# A nanobody against a helical face of a radical SAM protein

A glycine sits within a helix of the target, a radical SAM protein, leaving a gap among larger, mostly charged side chains. The nanobody variants below were directed at the surface around it. Every structure and binding effect described here was computed rather than measured.

Target sequence: MSWNFIIDDRLGIPLPHFEKEWEEYTEEERSIILLHWEEIRGTIPDHVKRLERIIIAKQNQLNIEDNFKYSCQLNSEIADLAGTINELHLWFRVNQDVTASAAHH

Starting nanobody: QLQLVESGGGLVQAGGSLRLSCTASGRPSVMGWFRQGPGKEREFVALIGLNSGVTYYADSVKGRFTISRDNAKNTLYLQMNSLKSEDTAVYYCAATAPSPDPASITVYWGKGTRVTVSS

Modelled complex:
Amino acid sequence: MSWNFIIDDRLGIPLPHFEKEWEEYTEEERSIILLHWEEIRGTIPDHVKRLERIIIAKQNQLNIEDNFKYSCQLNSEIADLAGTINELHLWFRVNQDVTASAAHH
Amino acid sequence: QLQLVESGGGLVQAGGSLRLSCTASGRPSVMGWFRQGPGKEREFVALIGLNSGVTYYADSVKGRFTISRDNAKNTLYLQMNSLKSEDTAVYYCAATAPSPDPASITVYWGKGTRVTVSS
Repeated sequence: MSWNFIIDDRLGIPLPHFEKEWEEYTEEERSIILLHWEEIRGTIPDHVKRLERIIIAKQNQLNIEDNFKYSCQLNSEIADLAGTINELHLWFRVNQDVTASAAHH
Repeated sequence: QLQLVESGGGLVQAGGSLRLSCTASGRPSVMGWFRQGPGKEREFVALIGLNSGVTYYADSVKGRFTISRDNAKNTLYLQMNSLKSEDTAVYYCAATAPSPDPASITVYWGKGTRVTVSS
């Protein structure tokens, strides 16, 4: 196969990787890719909710944490999770255009 | 495991309308319609993400066909208006469900329903 969906460990979802231009795929191949992407996109809201719950837990811990070094670590972890959520929102808004754009990465 | 049953195919005159139905026996995540005309490859017609509500249409059917579903009955519809002879095909319902490997997909197909558009 000349395309592949590979799990991105940080985002927790499979992302498409293309070996050729979108226009070089057959109609059947493009249809299967679109079905697959729509399936993955449908899982994004649940991933965001899971990460939001983790942020809330870390924020609660940060509010009562006395250790400066550990507090800095919690802040960094929260910032990383927020960045992951932002990336998931961007992917969720993607339709056919980004599957074509992903072919150039 | 999903089973898909299409219905609503038939003979219709050009300019007419027809509505196809597809009932799924499980809990699909995405459903869609494909078609195969005489001597042609199977081609995409429309799909709908059942969680997102997002719809996609092939350029050849935009503005004429509408994909929709009845959430209560687990039934997919394709309303086909302004039919043309080139819409003559066997129409297949397709659906997906999550697989044990999230990086892979299983596509389930119906047996198809024939649509013939006469001039």

Numbering runs sequentially along each chain, without an antibody scheme. In the starting model, binder Phe34, Leu47 and Ile105 gathered around target Leu35, while polar side chains met target Glu38 and Glu39.

## CDR2 and CDR3

In the first round, introducing Val54→Gln/Ser104→Phe was predicted to improve binding. Val54 had rested against target Arg41, whereas the longer, polar glutamine hydrogen-bonded to target Asn95. Position 104 only grazed target His36 with either side chain. The two contributions could not be separated, and the variant became the working design.

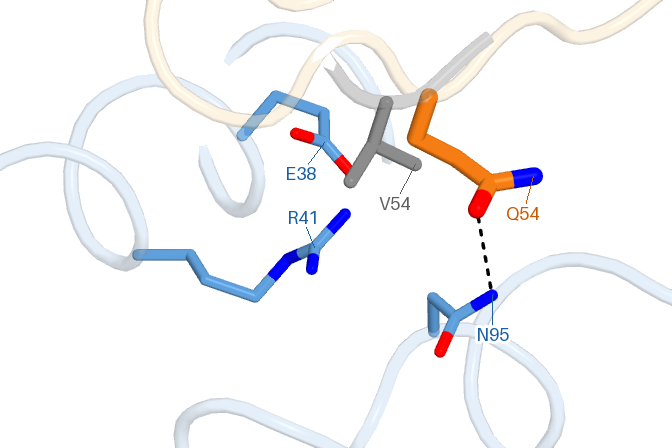
Val54→Gln, with the old side chain gray, the new one orange, and target Glu38, Arg41 and Asn95 blue. Each close-up shows one of several predicted models, with close polar atoms joined by dashes; only those that persist from model to model count as bonds in the text.

The Tyr56→Phe/Val107→Ile variant was expected to bind more weakly than the working design. Isoleucine gained packing against target Ile32, but phenylalanine, lacking a hydroxyl, gave up tyrosine's hydrogen bond to target Glu38. That loss was a plausible cause, though not an isolated one, and the pair was dropped.

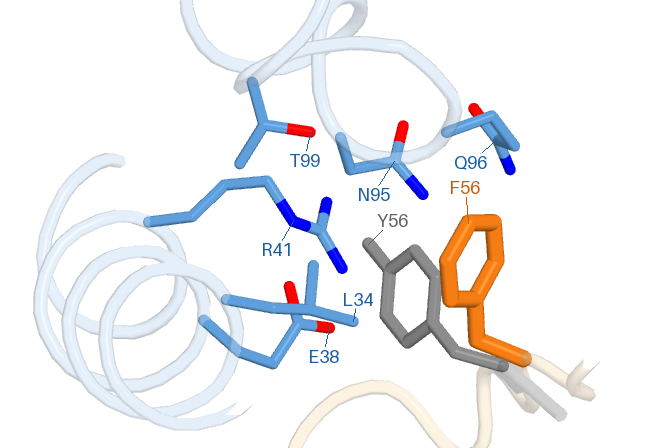
Tyr56→Phe beside target Leu34, Glu38 and Gln96.

## CDR1 and the flanking loops

The computed verdict on Ser29→Arg was greatly improved binding. Serine had scarcely reached target Glu39. Arginine lay along target Glu39, Gly42 and Thr43, forming salt bridges with target Glu39 and Asp46. Its long side chain probably suited the opening over the glycine, placing positive charge between the carboxylates. Arg29 was carried forward.

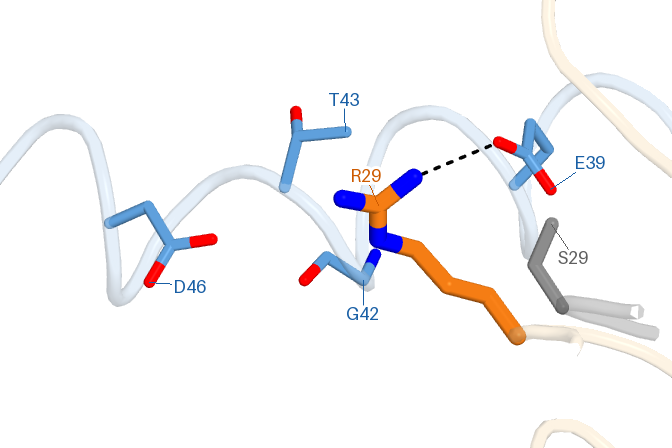
Ser29→Arg with target Glu39, Gly42, Thr43 and Asp46.

Tyr56→Phe/Ile105→Arg was predicted to reduce affinity sharply against this new working design, and was discarded. No reliable pose emerged. The pair removed the hydroxyl that bonded to target Glu38 and put a charge where isoleucine had covered target Leu35, His36 and Glu39; either could have hurt.

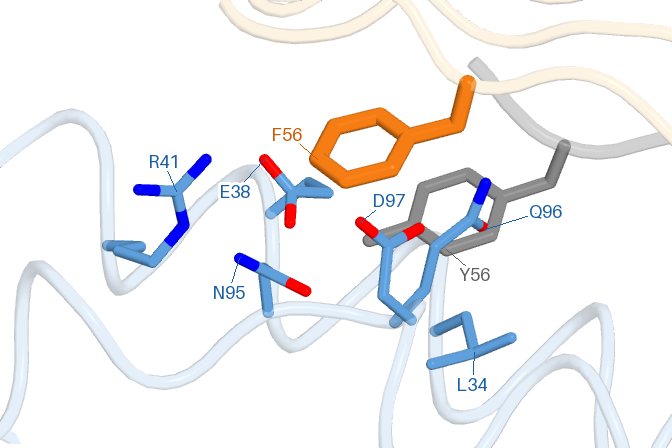
Tyr56→Phe near target Leu34, Glu38, Arg41 and Gln96.

For Arg29→Ser/Ser52→Thr, the expectation was weaker binding than the working design's. Threonine kept the hydrogen bond to target Glu38 while trading packing on target Arg41 for target Phe92. Ser29 forfeited arginine's salt bridges, which seemed the likelier cost. Neither substitution was kept.

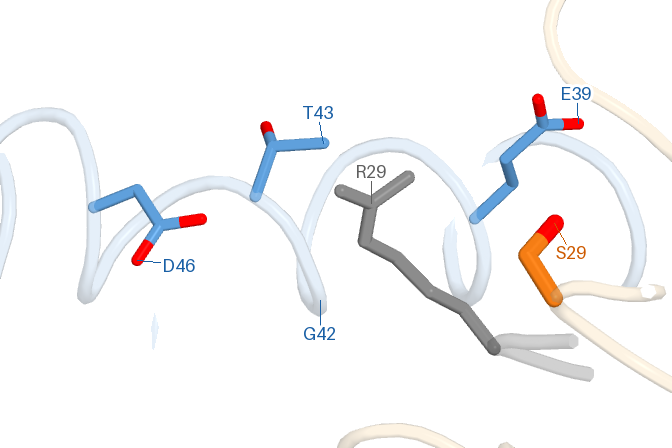
Arg29→Ser opposite target Glu39, Gly42, Thr43 and Asp46.

## CDR2 along the target helix

By prediction, Asn51→Arg/Gln54→Val made binding stronger. Like asparagine, Arg51 lay against target Gly42 and hydrogen-bonded to its backbone, but it also formed a salt bridge with target Asp46. Valine only brushed target Asn95, where glutamine had packed. The added charge pairing was the more natural explanation, although the substitutions came together. Both entered the working design.

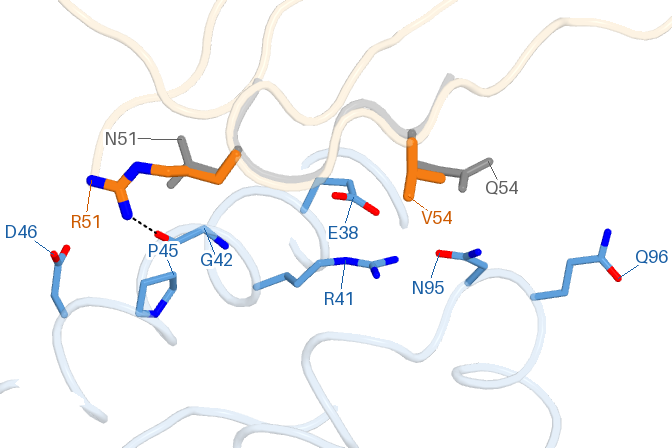
Asn51→Arg/Gln54→Val with target Arg41, Gly42, Asp46 and Asn95.

Introducing Gly49→Asn brought a severe impairment in modelled binding. Glycine had made only glancing contact with target Glu38, and the variant could not be placed with confidence, so contacts did not explain the result. Perhaps there was no room for a side chain. Gly49 stayed.

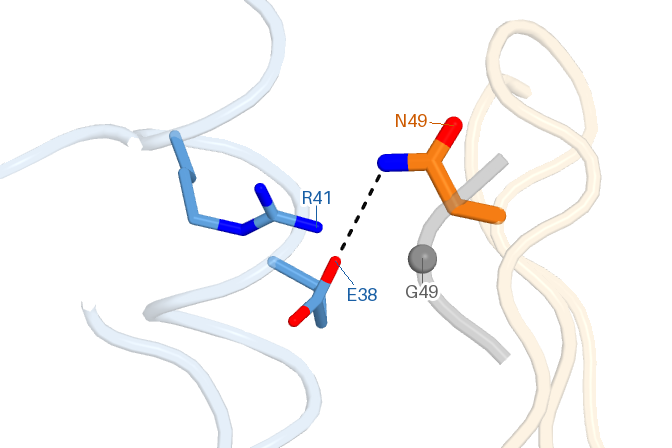
Gly49→Asn near target Glu38 and Arg41.

The Gly49→Tyr/Ser52→Arg variant was expected to bind far more weakly, and was set aside. It too lacked a dependable pose. Crowding at position 49 would fit both replacements there, but this pair also removed the small hydroxyl side chain that had bonded to target Glu38 beside target Arg41.

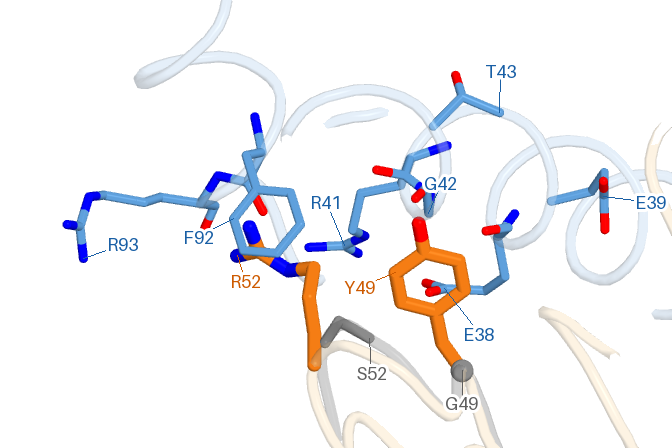
Gly49→Tyr/Ser52→Arg laid onto the earlier design's pose, with target Glu38, Arg41 and Phe92.

## CDR1 and the framework face

The predicted verdict on Arg29→Ser/Tyr56→Asn was much reduced binding. Ser29 hydrogen-bonded to target Glu39 and Asn56 to target Glu38, but arginine's salt bridges and the ring's contact with target Leu34 disappeared. The nanobody also shifted, and its Arg51 lost the backbone bond to target Gly42. Hydrogen bonds alone apparently could not replace charge and packing, and the working design stood.

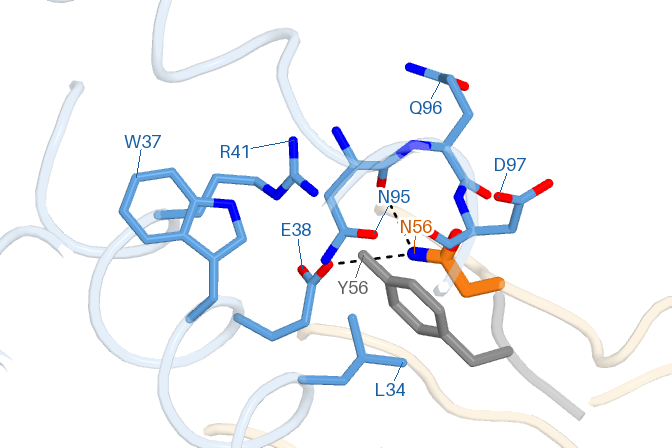
Tyr56→Asn among target Leu34, Trp37, Glu38, Arg41 and Gln96.

Arg29→Leu/Val30→Ile was predicted to lower affinity steeply, and was not retained. Without a trustworthy pose, only the earlier contacts offered clues. Leucine could not reproduce arginine's salt bridges, and isoleucine added bulk where valine already nestled against target Leu35, Glu38 and Glu39.

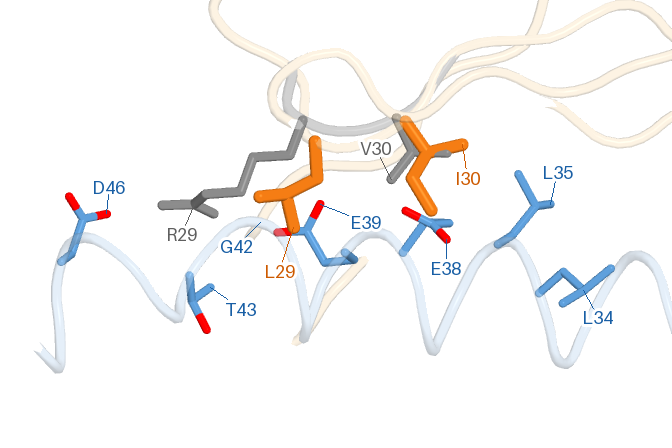
Arg29→Leu/Val30→Ile laid onto the earlier design's pose, with target Leu35, Glu38, Glu39 and Asp46.

For Leu47→Trp/Pro98→Asn, expected binding was far weaker than the working design's. Leucine had touched target Leu34 and Leu35. Tryptophan kept the latter and hydrogen-bonded to the backbone of target Ser31, while binder Phe34 lost its hold on target Leu35. Position 98 remained peripheral. The indole may have disturbed the hydrophobic patch, or losing proline may have loosened CDR3. The pair was dropped.

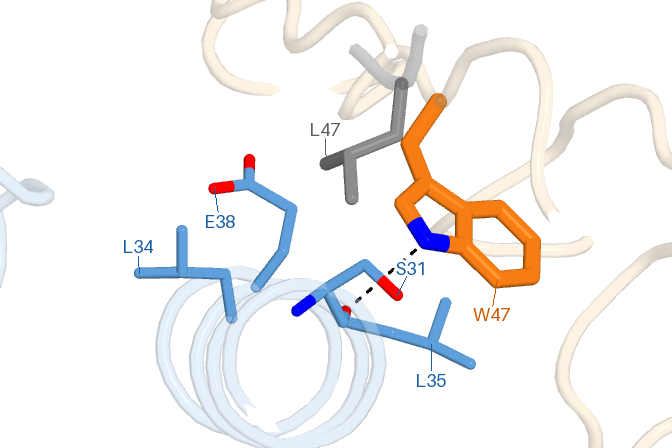
Leu47→Trp beside target Ser31, Leu34, Leu35 and Glu38.

In the next prediction, Arg29→Ser alone made binding much weaker. Serine hydrogen-bonded to target Glu39 but could neither span target Gly42 and Thr43 nor reach target Asp46. Binder Thr96 also lost packing against target Glu39. This round isolated the value of Arg29 with Arg51 present, and the arginine stayed.

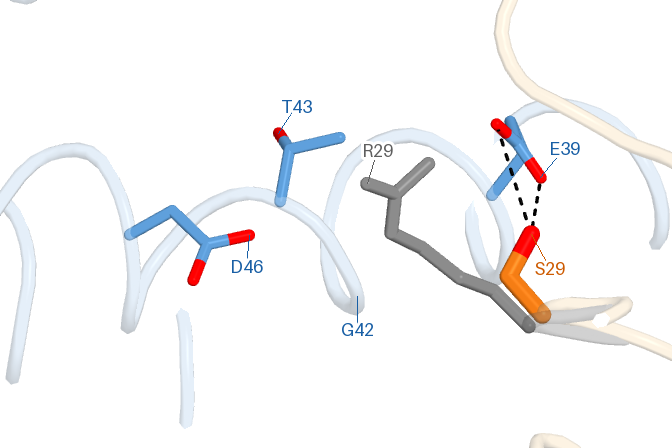
Arg29→Ser with target Glu39, Gly42, Thr43 and Asp46.

## The loops around target Gly42 and His36

With Arg51→Asn/Ser52→Thr introduced, computed binding was heavily impaired. Asparagine lost the salt bridge to target Asp46 and this time hardly touched target Gly42. Threonine again met target Phe92, but now without the hydrogen bond to target Glu38. Both losses could have contributed, and neither substitution went forward.

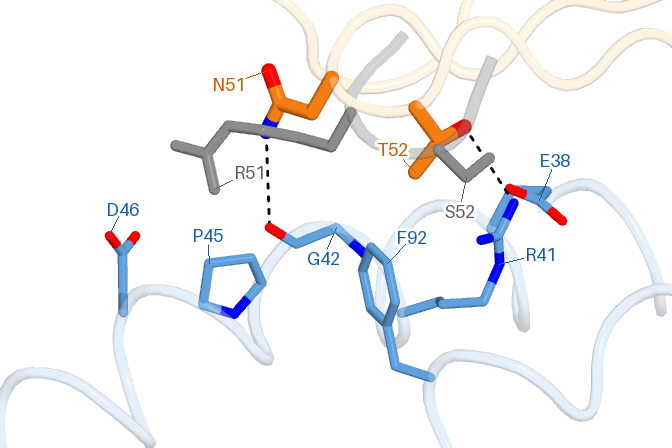
Arg51→Asn/Ser52→Thr with target Glu38, Gly42, Asp46 and Phe92.

The Arg51→His/Phe104→Leu variant was expected to bind less tightly, and was passed over. Histidine, shorter and mostly neutral, still rested on target Gly42 but made neither the backbone hydrogen bond nor the salt bridge to target Asp46. Leucine, like phenylalanine, merely skimmed target His36, so the contacts pointed toward position 51 without proving it responsible.

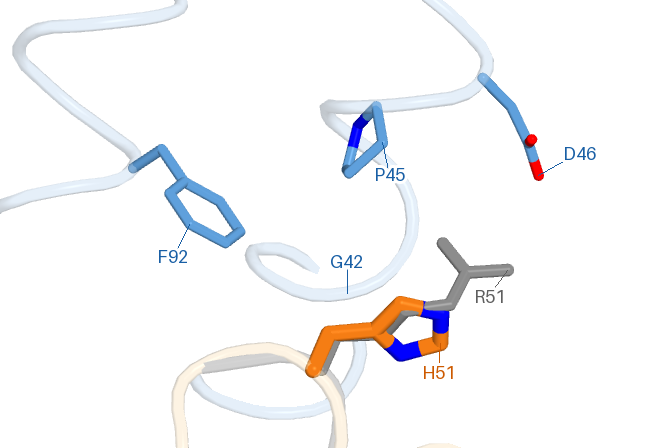
Arg51→His near target Gly42, Pro45, Asp46 and Phe92.

The modelled verdict on Ile105→Asn was greatly reduced binding. Isoleucine's packing against target Leu35, His36 and Glu39 dwindled to a faint touch on the histidine, and binder Arg29 lost its salt bridge to target Asp46. A need for hydrophobic bulk at position 105 would fit both this result and the earlier pair containing arginine. Ile105 remained.

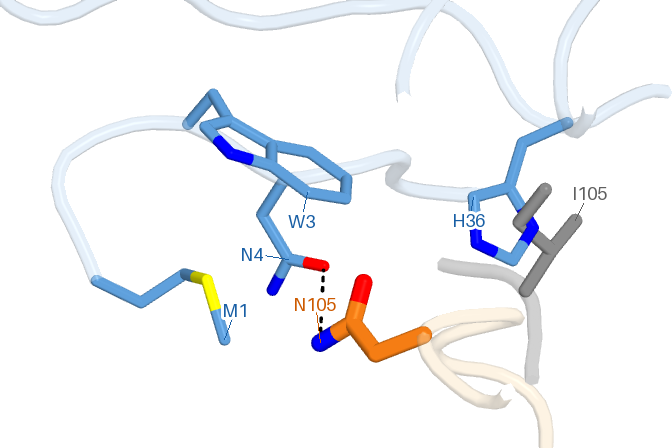
Ile105→Asn, with the old binder laid onto the new pose, near target Met1, Trp3, Asn4 and His36.

Arg29→Ser/Ser52→Gly was predicted to cut affinity substantially, and was rejected. The variant had no convincing placement on the target. It lacked the side chains that had engaged target Glu38, Glu39 and Asp46 from these positions, which presumably weakened the grip of CDR1 and CDR2 together.

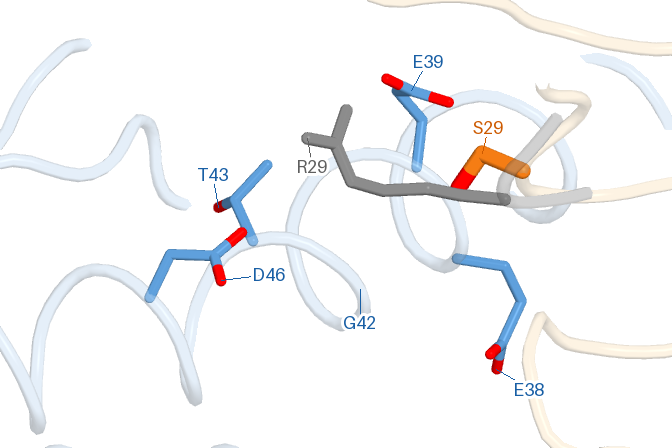
Arg29→Ser laid onto the earlier design's pose, with target Glu38, Glu39, Gly42 and Asp46.

## The whole interface

The best design was the one formed in the sixth round, with far better predicted binding than the start. It carried Ser29→Arg/Asn51→Arg/Ser104→Phe, position 54 having returned to valine.

Final nanobody: QLQLVESGGGLVQAGGSLRLSCTASGRPRVMGWFRQGPGKEREFVALIGLRSGVTYYADSVKGRFTISRDNAKNTLYLQMNSLKSEDTAVYYCAATAPSPDPAFITVYWGKGTRVTVSS

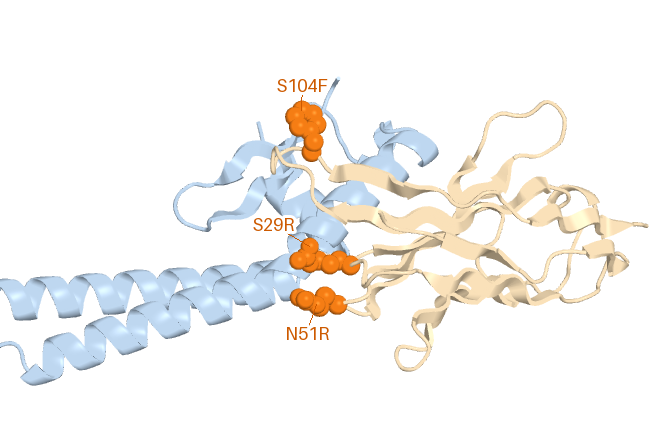
The final complex, with the target pale blue, the binder pale orange, and side chains that differ from the start as orange spheres.

The predictions favored long, positive side chains around target Gly42: binder Arg29 bridging target Glu39 and Asp46, and binder Arg51 joining it at the aspartate. The evidence was firmest for Arg29, since position 51 never changed alone. They also favored hydrophobic cover for target Leu35, most clearly from binder Ile105, alongside Val30, Phe34 and Leu47. At target Glu38 they favored retaining the hydroxyls of binder Ser52 and Tyr56, though these were varied only in pairs. Binder positions 54 and 104 showed no separable preference.

The predictions argued against short or neutral residues in place of the arginines, polar residues at binder position 105, a side chain at position 49 and, less certainly, extra bulk at positions 30 and 47.